# Tuning a minibinder against a VapC toxin

The target is a VapC family toxin from a type II toxin-antitoxin system of Bradyrhizobium. The site is a largely helical surface with adjoining loops.

Target sequence: MAKKPDSDCSCVIDTSGLHELANATGNLKAALIARLEDGTIGVPSWALQELRDLYEDDADELAPYIVKKIQLSTHVEVRAARITEELNLGFSRGAYDNHVELHTASVALNKGYTVLTSANNLAAYDGMDCAVMDLADWVENAA

Starting binder, 69 residues: NLLKEYLKKAKKIRKKLKYYLKKLKDFDLDEKKEVKPEERRDARKTIRYYGALVRLNKRFKEQVKRLNQ

Folding the sequences together gives this model.
Amino acid sequence: MAKKPDSDCSCVIDTSGLHELANATGNLKAALIARLEDGTIGVPSWALQELRDLYEDDADELAPYIVKKIQLSTHVEVRAARITEELNLGFSRGAYDNHVELHTASVALNKGYTVLTSANNLAAYDGMDCAVMDLADWVENAA
Amino acid sequence: NLLKEYLKKAKKIRKKLKYYLKKLKDFDLDEKKEVKPEERRDARKTIRYYGALVRLNKRFKEQVKRLNQ
């Protein structure tokens, strides 16, 4: 089995997506875990940290499966700031450094990845121009 | 004249906002290009200053509006 870290990654998952993944069951969960293990789904360090802060057991459960880890970079920070300004979101609400969705969308736009999130969090990405899907829809389309 | 002082400060802040916004928009997002440590520090400084200036400009706009009542 050949390893192609960055060339095989196509998705980036946010905190809400990780939480839903941890609480998923059956074939959906198994498929998503497989995509974590083969590096298809990249996990940002800030999303995993937020998951650990809010739902420590979920983060502990998922951590062993995470192969593709995404670290904060200057490119991610700058694009997140541009998105904040373009959408007039205001820096008071999102001291942009800690806003998980903005930085996750930034990774997606920089790399051409699809954002994976929960169905009830899809609207957080409105206007950011990145591809976004909930977990169930993404697994269905990948089949 | 307090109103005139706030208007003068607001003008200076908006000039700085244009400067830092241009720096944000001019940053090369090509991930294939290395970002040197100095460039990384300048980018982070730019983001921090722009955010602070946006918040400060909002406060001055609110004060000017209040003083015009």
């Amino acid at each position: 089995m050949a390893k192609k870290p960055d060339s095989d990654c196509s998705c980036v998952i946010d905190t809400s997506g990780l939480h839903e993944l941890a609480n998923a069951t059956g074939n959906l969960k198994a498929a998503l875990i497989a995509r974590l293990e083969d590096g298809t789904i990249g996990v940002p360090s800030w999303a995993l940290q937020e998951l650990r802060d809010l739902y420590e057991d979920d983060a502990d459960e998922l951590a062993p499966y995470i192969v593709k880890k995404i670290q904060l970079s200057t490119h991610v920070e700058v694009r997140a700031a541009r998105i904040t300004e373009e959408l007039n979101l205001g820096f008071s609400r999102g001291a942009y450094d800690n806003h998980v969705e903005l930085h996750t969308a930034s990774v997606a736009l920089n790399k051409g990845y699809t954002v994976l999130t929960s169905a009830n969090n899809l609207a957080a990405y409105d206007g950011m121009d990145c591809a976004v899907m909930d977990l169930a829809d993404w697994v269905e389309n990948a089949a | 004249n307090l109103l005139k002082e706030y208007l003068k400060k607001a003008k200076k802040i908006r000039k700085k906002l244009k400067y830092y916004l241009k720096k944000l928009k001019d940053f090369d997002l090509d991930e294939k290009k290395e970002v040197k440590p100095e460039e990384r520090r300048d980018a982070r400084k730019t983001i921090r200053y722009y955010g602070a200036l946006v918040r400060l400009n909002k406060r001055f706009k609110e004060q000017v509006k209040r003083l015009n009542q």

All structures and binding outcomes here are computer predictions, not measurements. Each candidate mutates the template, meaning the best design so far, which changes only when a candidate improves on it. Residues numbered 73 and above are the target's; all others named are the binder's.

## Candidate 1: L21V and F27L

L21, in helix 1, touches target E85. F27, in the loop, lies against T74, H75 and V78. Does this variant hold the target more tightly?

Result: Seemingly not; its predicted grip loosens greatly. The binder shifts, and V21 meets A81, R82 and E85. L27 keeps only a backbone hydrogen bond to R82, so lost ring packing is a likely cause.

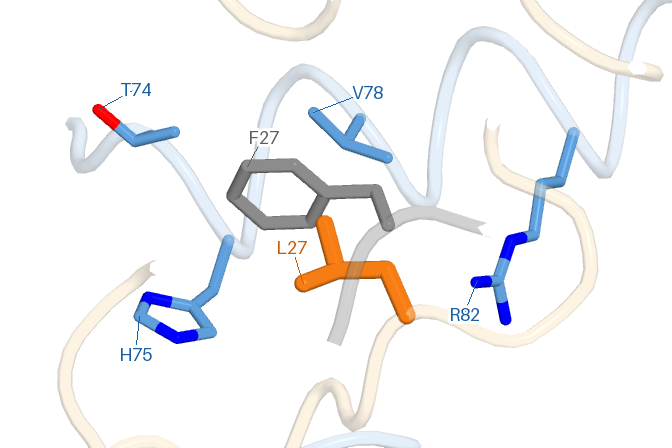
F27L beside T74, H75, V78 and R82, with the old side chain gray, the new orange and target residues blue. Each close-up shows one of several predicted models, with close polar atoms joined by dashes; some don't hold up in repeat predictions, and the text doesn't count them.

## Candidate 2: L24I and D26E

L24, in helix 1, contacts A81 and makes a backbone hydrogen bond to R82, which loop residue D26 only grazes. Does binding go up, go down or stay flat?

Result: Sharply down, in the prediction. No reliable bound structure emerges. Isoleucine branches closer to the backbone than leucine and may fit poorly.

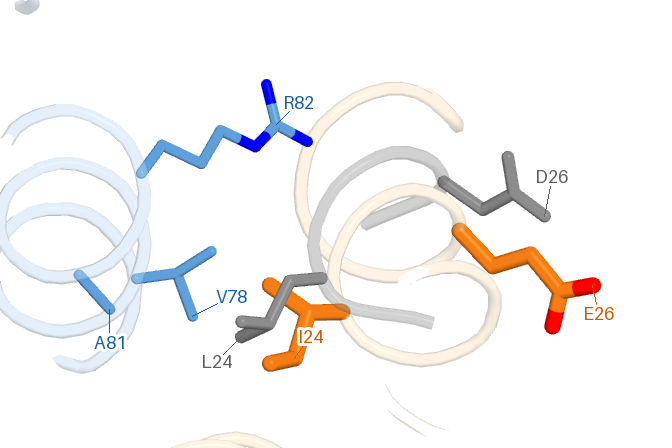
L24I and D26E overlaid on the template's pose, near V78, A81 and R82.

## Candidate 3: L29A and E31W

In the loop, L29 rests against H75, V78, R79 and R82, while E31 touches H75 and forms a salt bridge with K111. Do these mutations reduce affinity?

Result: Yes, predicted affinity falls steeply. The binder's placement is uncertain. Alanine's small size and the loss of E31's charge could both contribute.

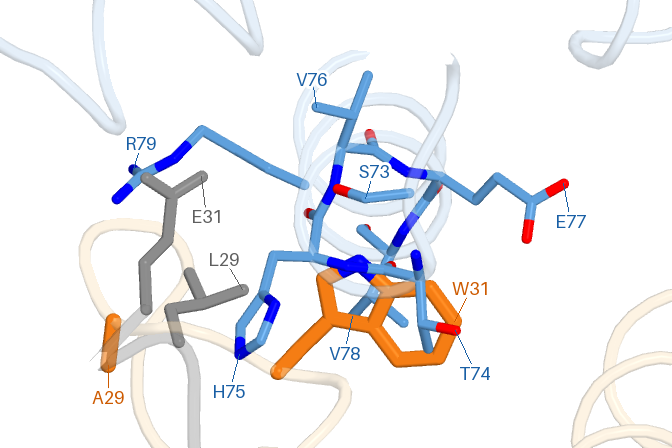
L29A and E31W overlaid on the template's pose, along S73 to R79.

## Candidate 4: V35S and I47F

Loop residue V35 touches T74. I47, in helix 2, sits among E77, V78, A81 and Y96. Would one anticipate weaker binding than the template's?

Result: Yes, much weaker binding is predicted. No dependable pose appears. Phenylalanine may crowd its neighbours, and serine offers less nonpolar surface.

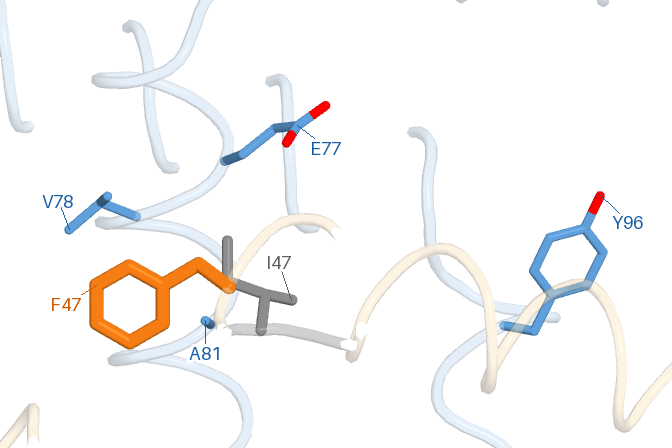
I47F among E77, V78, A81 and Y96.

## Candidate 5: F27A and I47Y

F27 covers T74, H75 and V78, and I47 also meets V78. Do these mutations make the binder less effective?

Result: Yes, far less effective, as modelled. The docking is unclear, but removing one ring may leave a gap while adding another causes crowding.

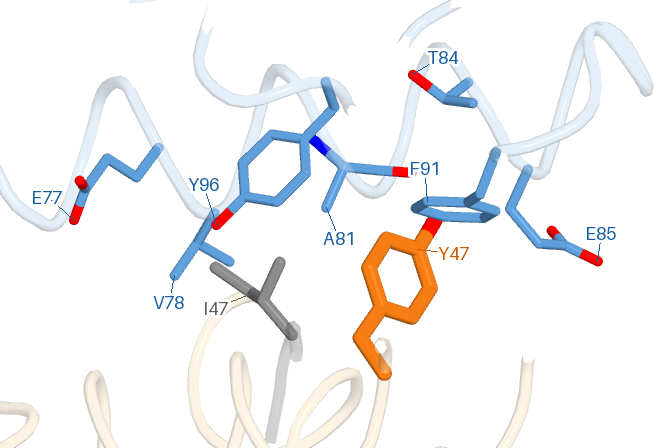
I47Y overlaid on the template's pose, near E77, V78, A81 and Y96.

## Candidate 6: L24I and E31Q

L24 lies against A81, and E31 pairs with K111. Does this variant grip more tightly?

Result: Seemingly not; its computed hold is much looser, with no settled pose. Glutamine cannot form the salt bridge, though L24I, shared with candidate 2, is also suspect.

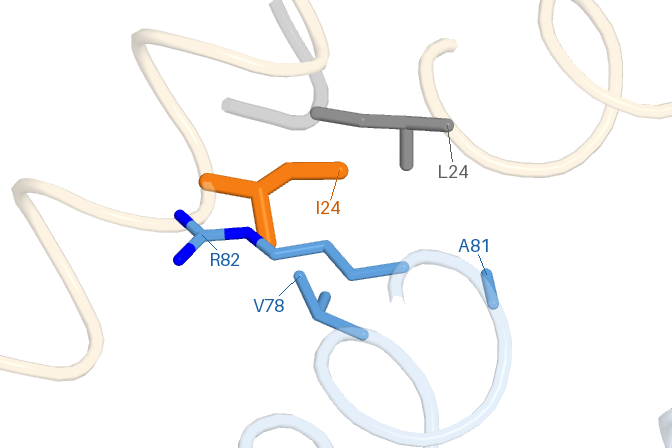
L24I overlaid on the template's pose, near V78, A81 and R82.

## Candidate 7: L24F and D30E

L24 contacts A81, and loop residue D30 makes a backbone hydrogen bond to H75. Up, down or flat: how does binding respond?

Result: Far down, by prediction. The complex is poorly defined. A ring may be too bulky beside A81, though D30E could also disturb the loop.

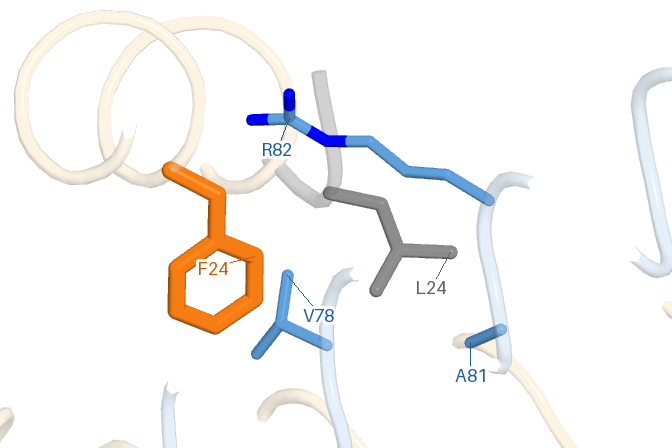
L24F overlaid on the template's pose, near V78, A81 and R82.

## Candidate 8: K25D and F27H

Both loop residues make backbone hydrogen bonds to R82, and F27's ring covers T74, H75 and V78. Does this pair reduce affinity?

Result: Yes, modelled affinity drops heavily, and no trustworthy pose remains. Histidine may be too polar for this patch, and the charge reversal may unsettle the loop.

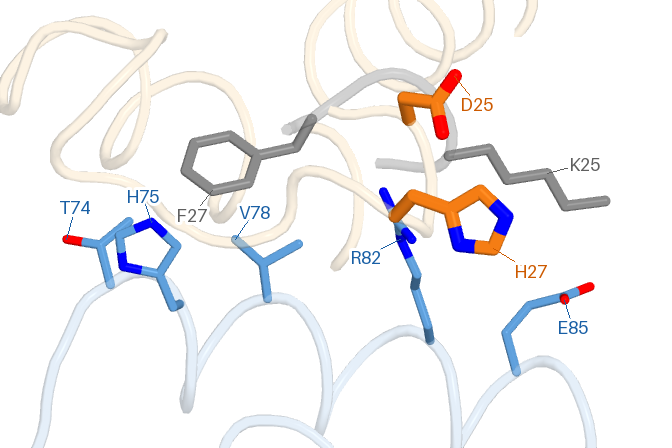
K25D and F27H overlaid on the template's pose, near T74, H75, V78 and R82.

## Candidate 9: L29E and V35N

L29 touches H75, V78, R79 and R82, and V35 touches T74. Should one expect poorer binding?

Result: Yes, far poorer binding is expected. The binder finds no clear position. Although glutamate could pair with the arginines, losing two hydrophobic side chains probably costs more.

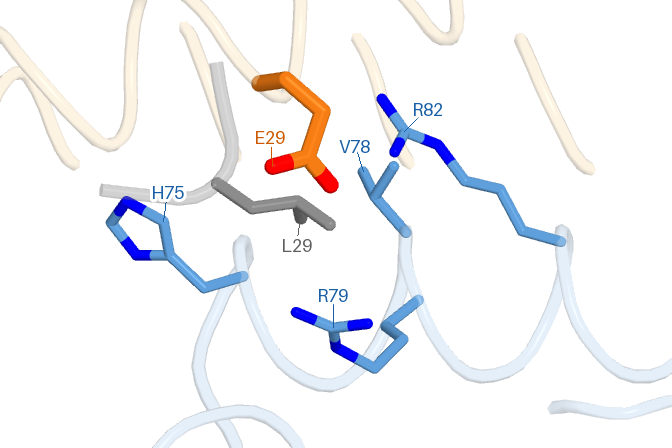
L29E overlaid on the template's pose, near H75, V78, R79 and R82.

## Candidate 10: L24Q and D30S

L24 meets A81 and R82, while D30 bonds to H75. Does this pair render the binder less effective?

Result: Yes, much less effective in the prediction, with placement unresolved. Every replacement of L24 fares badly, suggesting that leucine's shape and hydrophobicity matter, though none is tested alone.

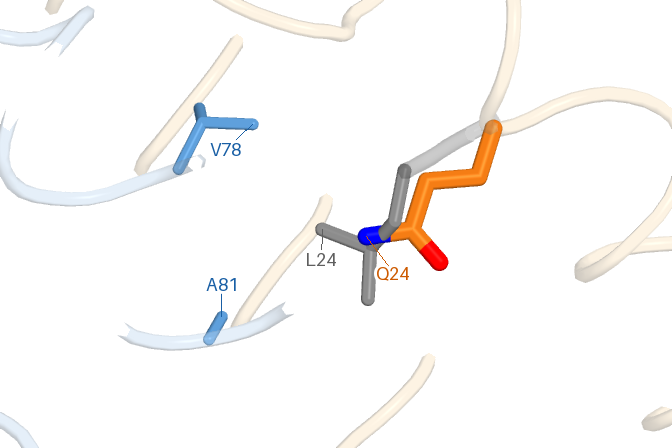
L24Q overlaid on the template's pose, near V78 and A81.

## Candidate 11: L21H and V54L

L21 leans on E85, and V54, in helix 2, on F91. Does this variant hold on more firmly?

Result: Seemingly not; its predicted grip is far weaker. Without a credible pose, histidine's polarity and leucine's extra bulk both remain possible causes.

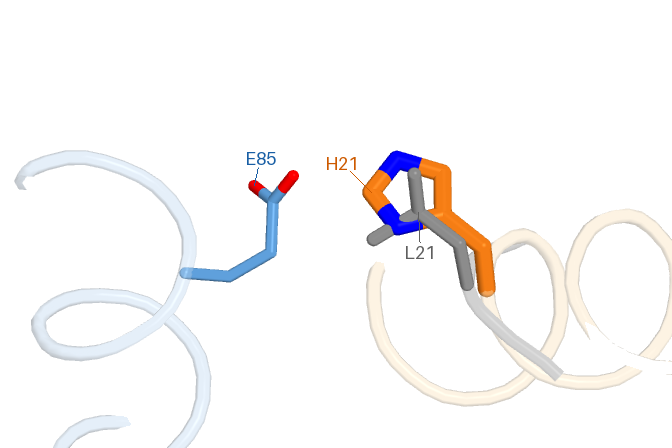
L21H overlaid on the template's pose, beside E85.

## Candidate 12: A10M and K18R

A10 and K18 sit in helix 1, neither in lasting contact with the target. Is binding up, down or flat?

Result: Up, as predicted, and this becomes the template. Neither new residue touches the target consistently, so the contacts do not explain the gain.

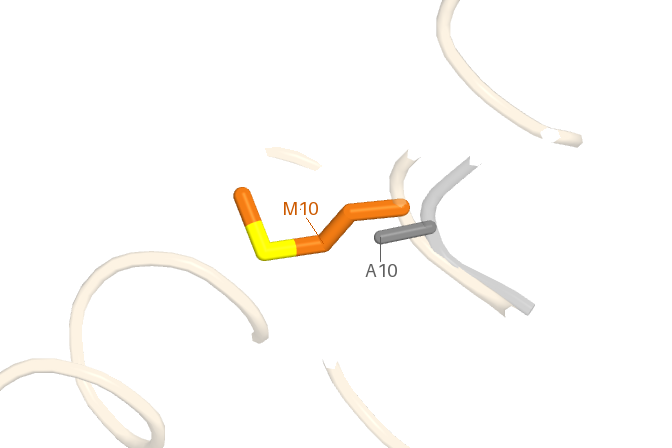
A10M, with no target residue close enough to draw.

## Candidate 13: L29Y and T46V

L29 now lies against V78, R79 and R82. T46, in helix 2, has no regular target partner. Do these mutations lower affinity?

Result: No, predicted affinity rises, and both join the template. Y29 keeps contact with V78 and R79 and hydrogen-bonds to R82, while V46 reaches V78. The binder shifts: M10 meets F91, L17 meets E85, and R14 forms a salt bridge with E85. The E31–K111 bridge and the F27–T74 and R44–E77 packing are lost. Better burial of V78 and the new polar bonds plausibly help, but neither mutation can claim sole credit.

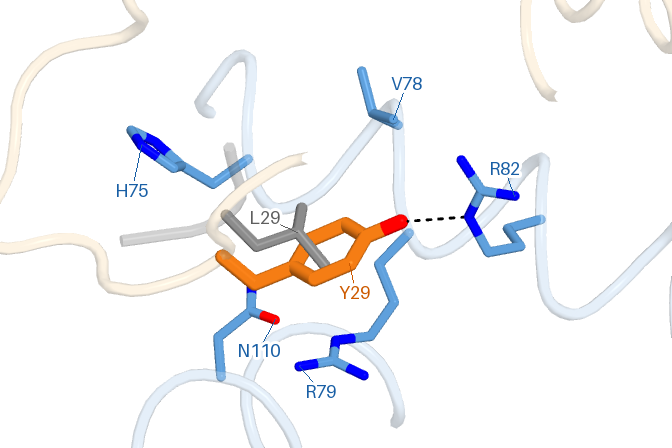
L29Y among H75, V78, R79, R82 and N110.

## Candidate 14: K32D and I47R

Loop residue K32 has no stable target contact, and I47 now touches T74 and E77. Would one anticipate weaker binding?

Result: No, comparable binding is predicted, so the template stays. D32 brushes K111, and R47 lies against E77. Flexible arginine may fit where rings might not, though those were tried on an earlier template.

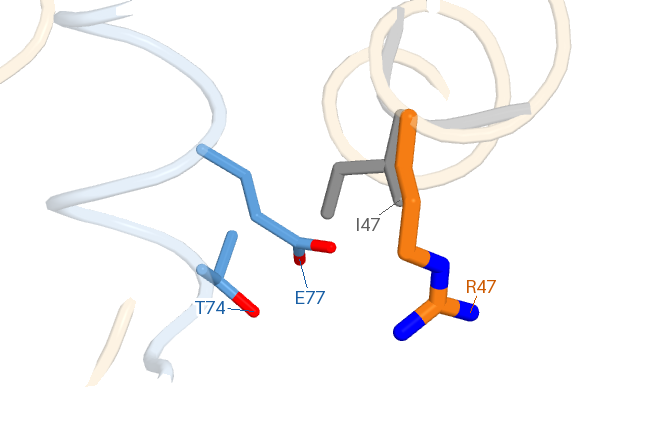
I47R beside T74 and E77.

## Candidate 15: R18F and Y29A

R18 now forms a salt bridge with E85, and Y29 engages V78, R79 and R82. Do these mutations leave the binder less effective?

Result: Yes, far less effective, as computed. F18 touches E85 without the bridge, and A29 loses its hold. D30 and K33 release H75, and V35 leaves T74, suggesting that tyrosine helps anchor the loop.

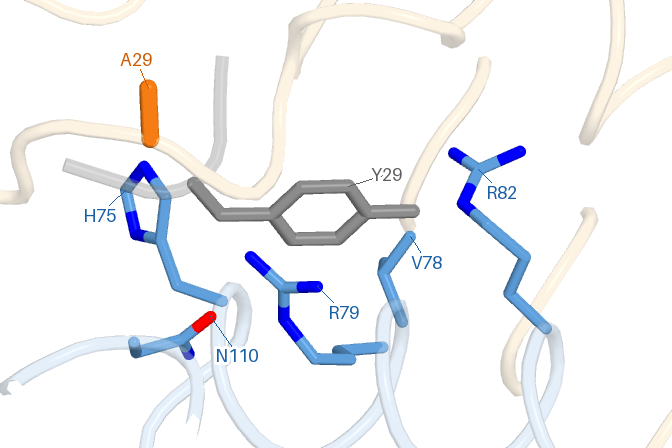
Y29A near H75, V78, R79, R82 and N110.

## Candidate 16: L7K and V54I

L7, in helix 1, contacts F91, and V54 now rests on H99. Does this variant cling more tightly?

Result: Seemingly not; its predicted grip stays similar, and the template is unchanged. K7 leaves F91, while I54 keeps H99. L7's contact may be dispensable, or offset by M10 reaching Y96.

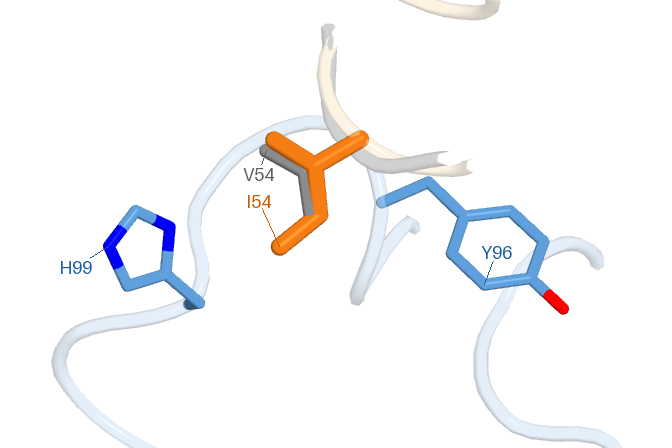
V54I beside Y96 and H99.

## Candidate 17: Y29F and E34A

Y29 covers V78 and R79 and hydrogen-bonds to R82. Loop residue E34 skims H75. Does binding move up, move down or stay flat?

Result: Steeply down, in the model, with no convincing pose. Phenylalanine lacks only tyrosine's hydroxyl, which points to the R82 bond, although E34A may contribute.

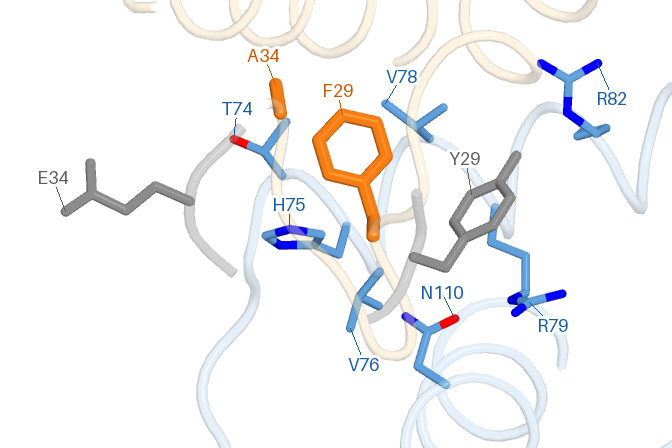
Y29F and E34A overlaid on the template's pose, near H75, V78, R79 and R82.

## Candidate 18: F27W and E31F

F27 touches H75 and V78. E31 now lies against H75 and hydrogen-bonds to S73 and N110. Does this pair reduce affinity?

Result: Yes, predicted affinity falls greatly. W27 keeps only H75, F31 has no lasting contact, and D30, K33 and V35 lose their partners. The bulkier side chains probably pry the loop away.

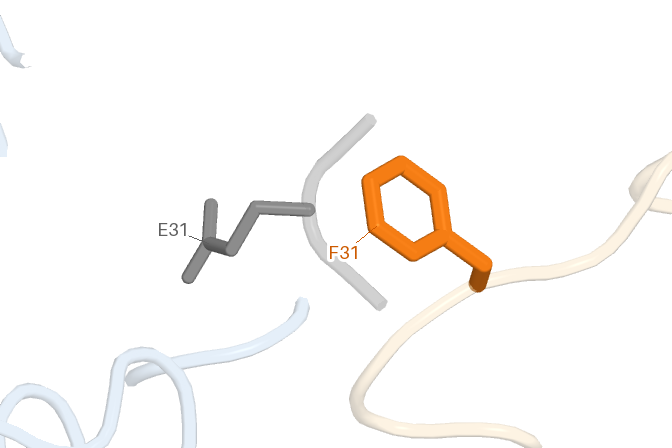
E31F, with the old binder overlaid on the new pose and no target residue close enough to draw.

## What this target wants from a binder

The best design is candidate 13, carrying A10M, K18R, L29Y and T46V. It is predicted to bind far better than the start, with a confidently modelled interface.

Final sequence: NLLKEYLKKMKKIRKKLRYYLKKLKDFDYDEKKEVKPEERRDARKVIRYYGALVRLNKRFKEQVKRLNQ

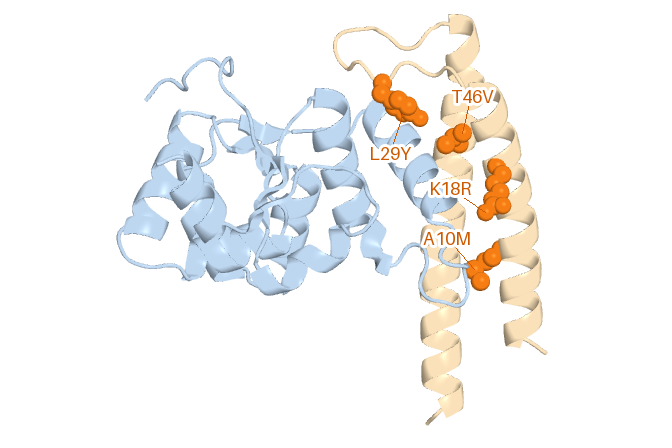
The final complex, with the target pale blue, the binder pale orange and side chains that differ from the start as orange spheres.

Because mutations come in pairs, preferences at single positions are inferences. The predictions favor a loop fitted closely around target H75 and V78: phenylalanine at binder position 27, tyrosine at 29 to pack and bond to R82, glutamate at 31 for S73 and N110, and valine at 35 against T74.

In helix 1, they favor leucines at 21 and 24 near R82, and arginines at 14 and 18 facing acidic E85. In helix 2, nonpolar V46 covers V78, and aromatic Y50 spans A80, A81, T84 and Y96. M10 and L53 offer hydrophobic surface to F91, while N57 and K61 make polar bonds to D97.

Positions 7, 32, 47 and 54 tolerate some change. The predictions argue against replacing L21, L24 or F27, trimming Y29 or removing its hydroxyl, making position 35 polar, and placing aromatic rings at 31 or 47.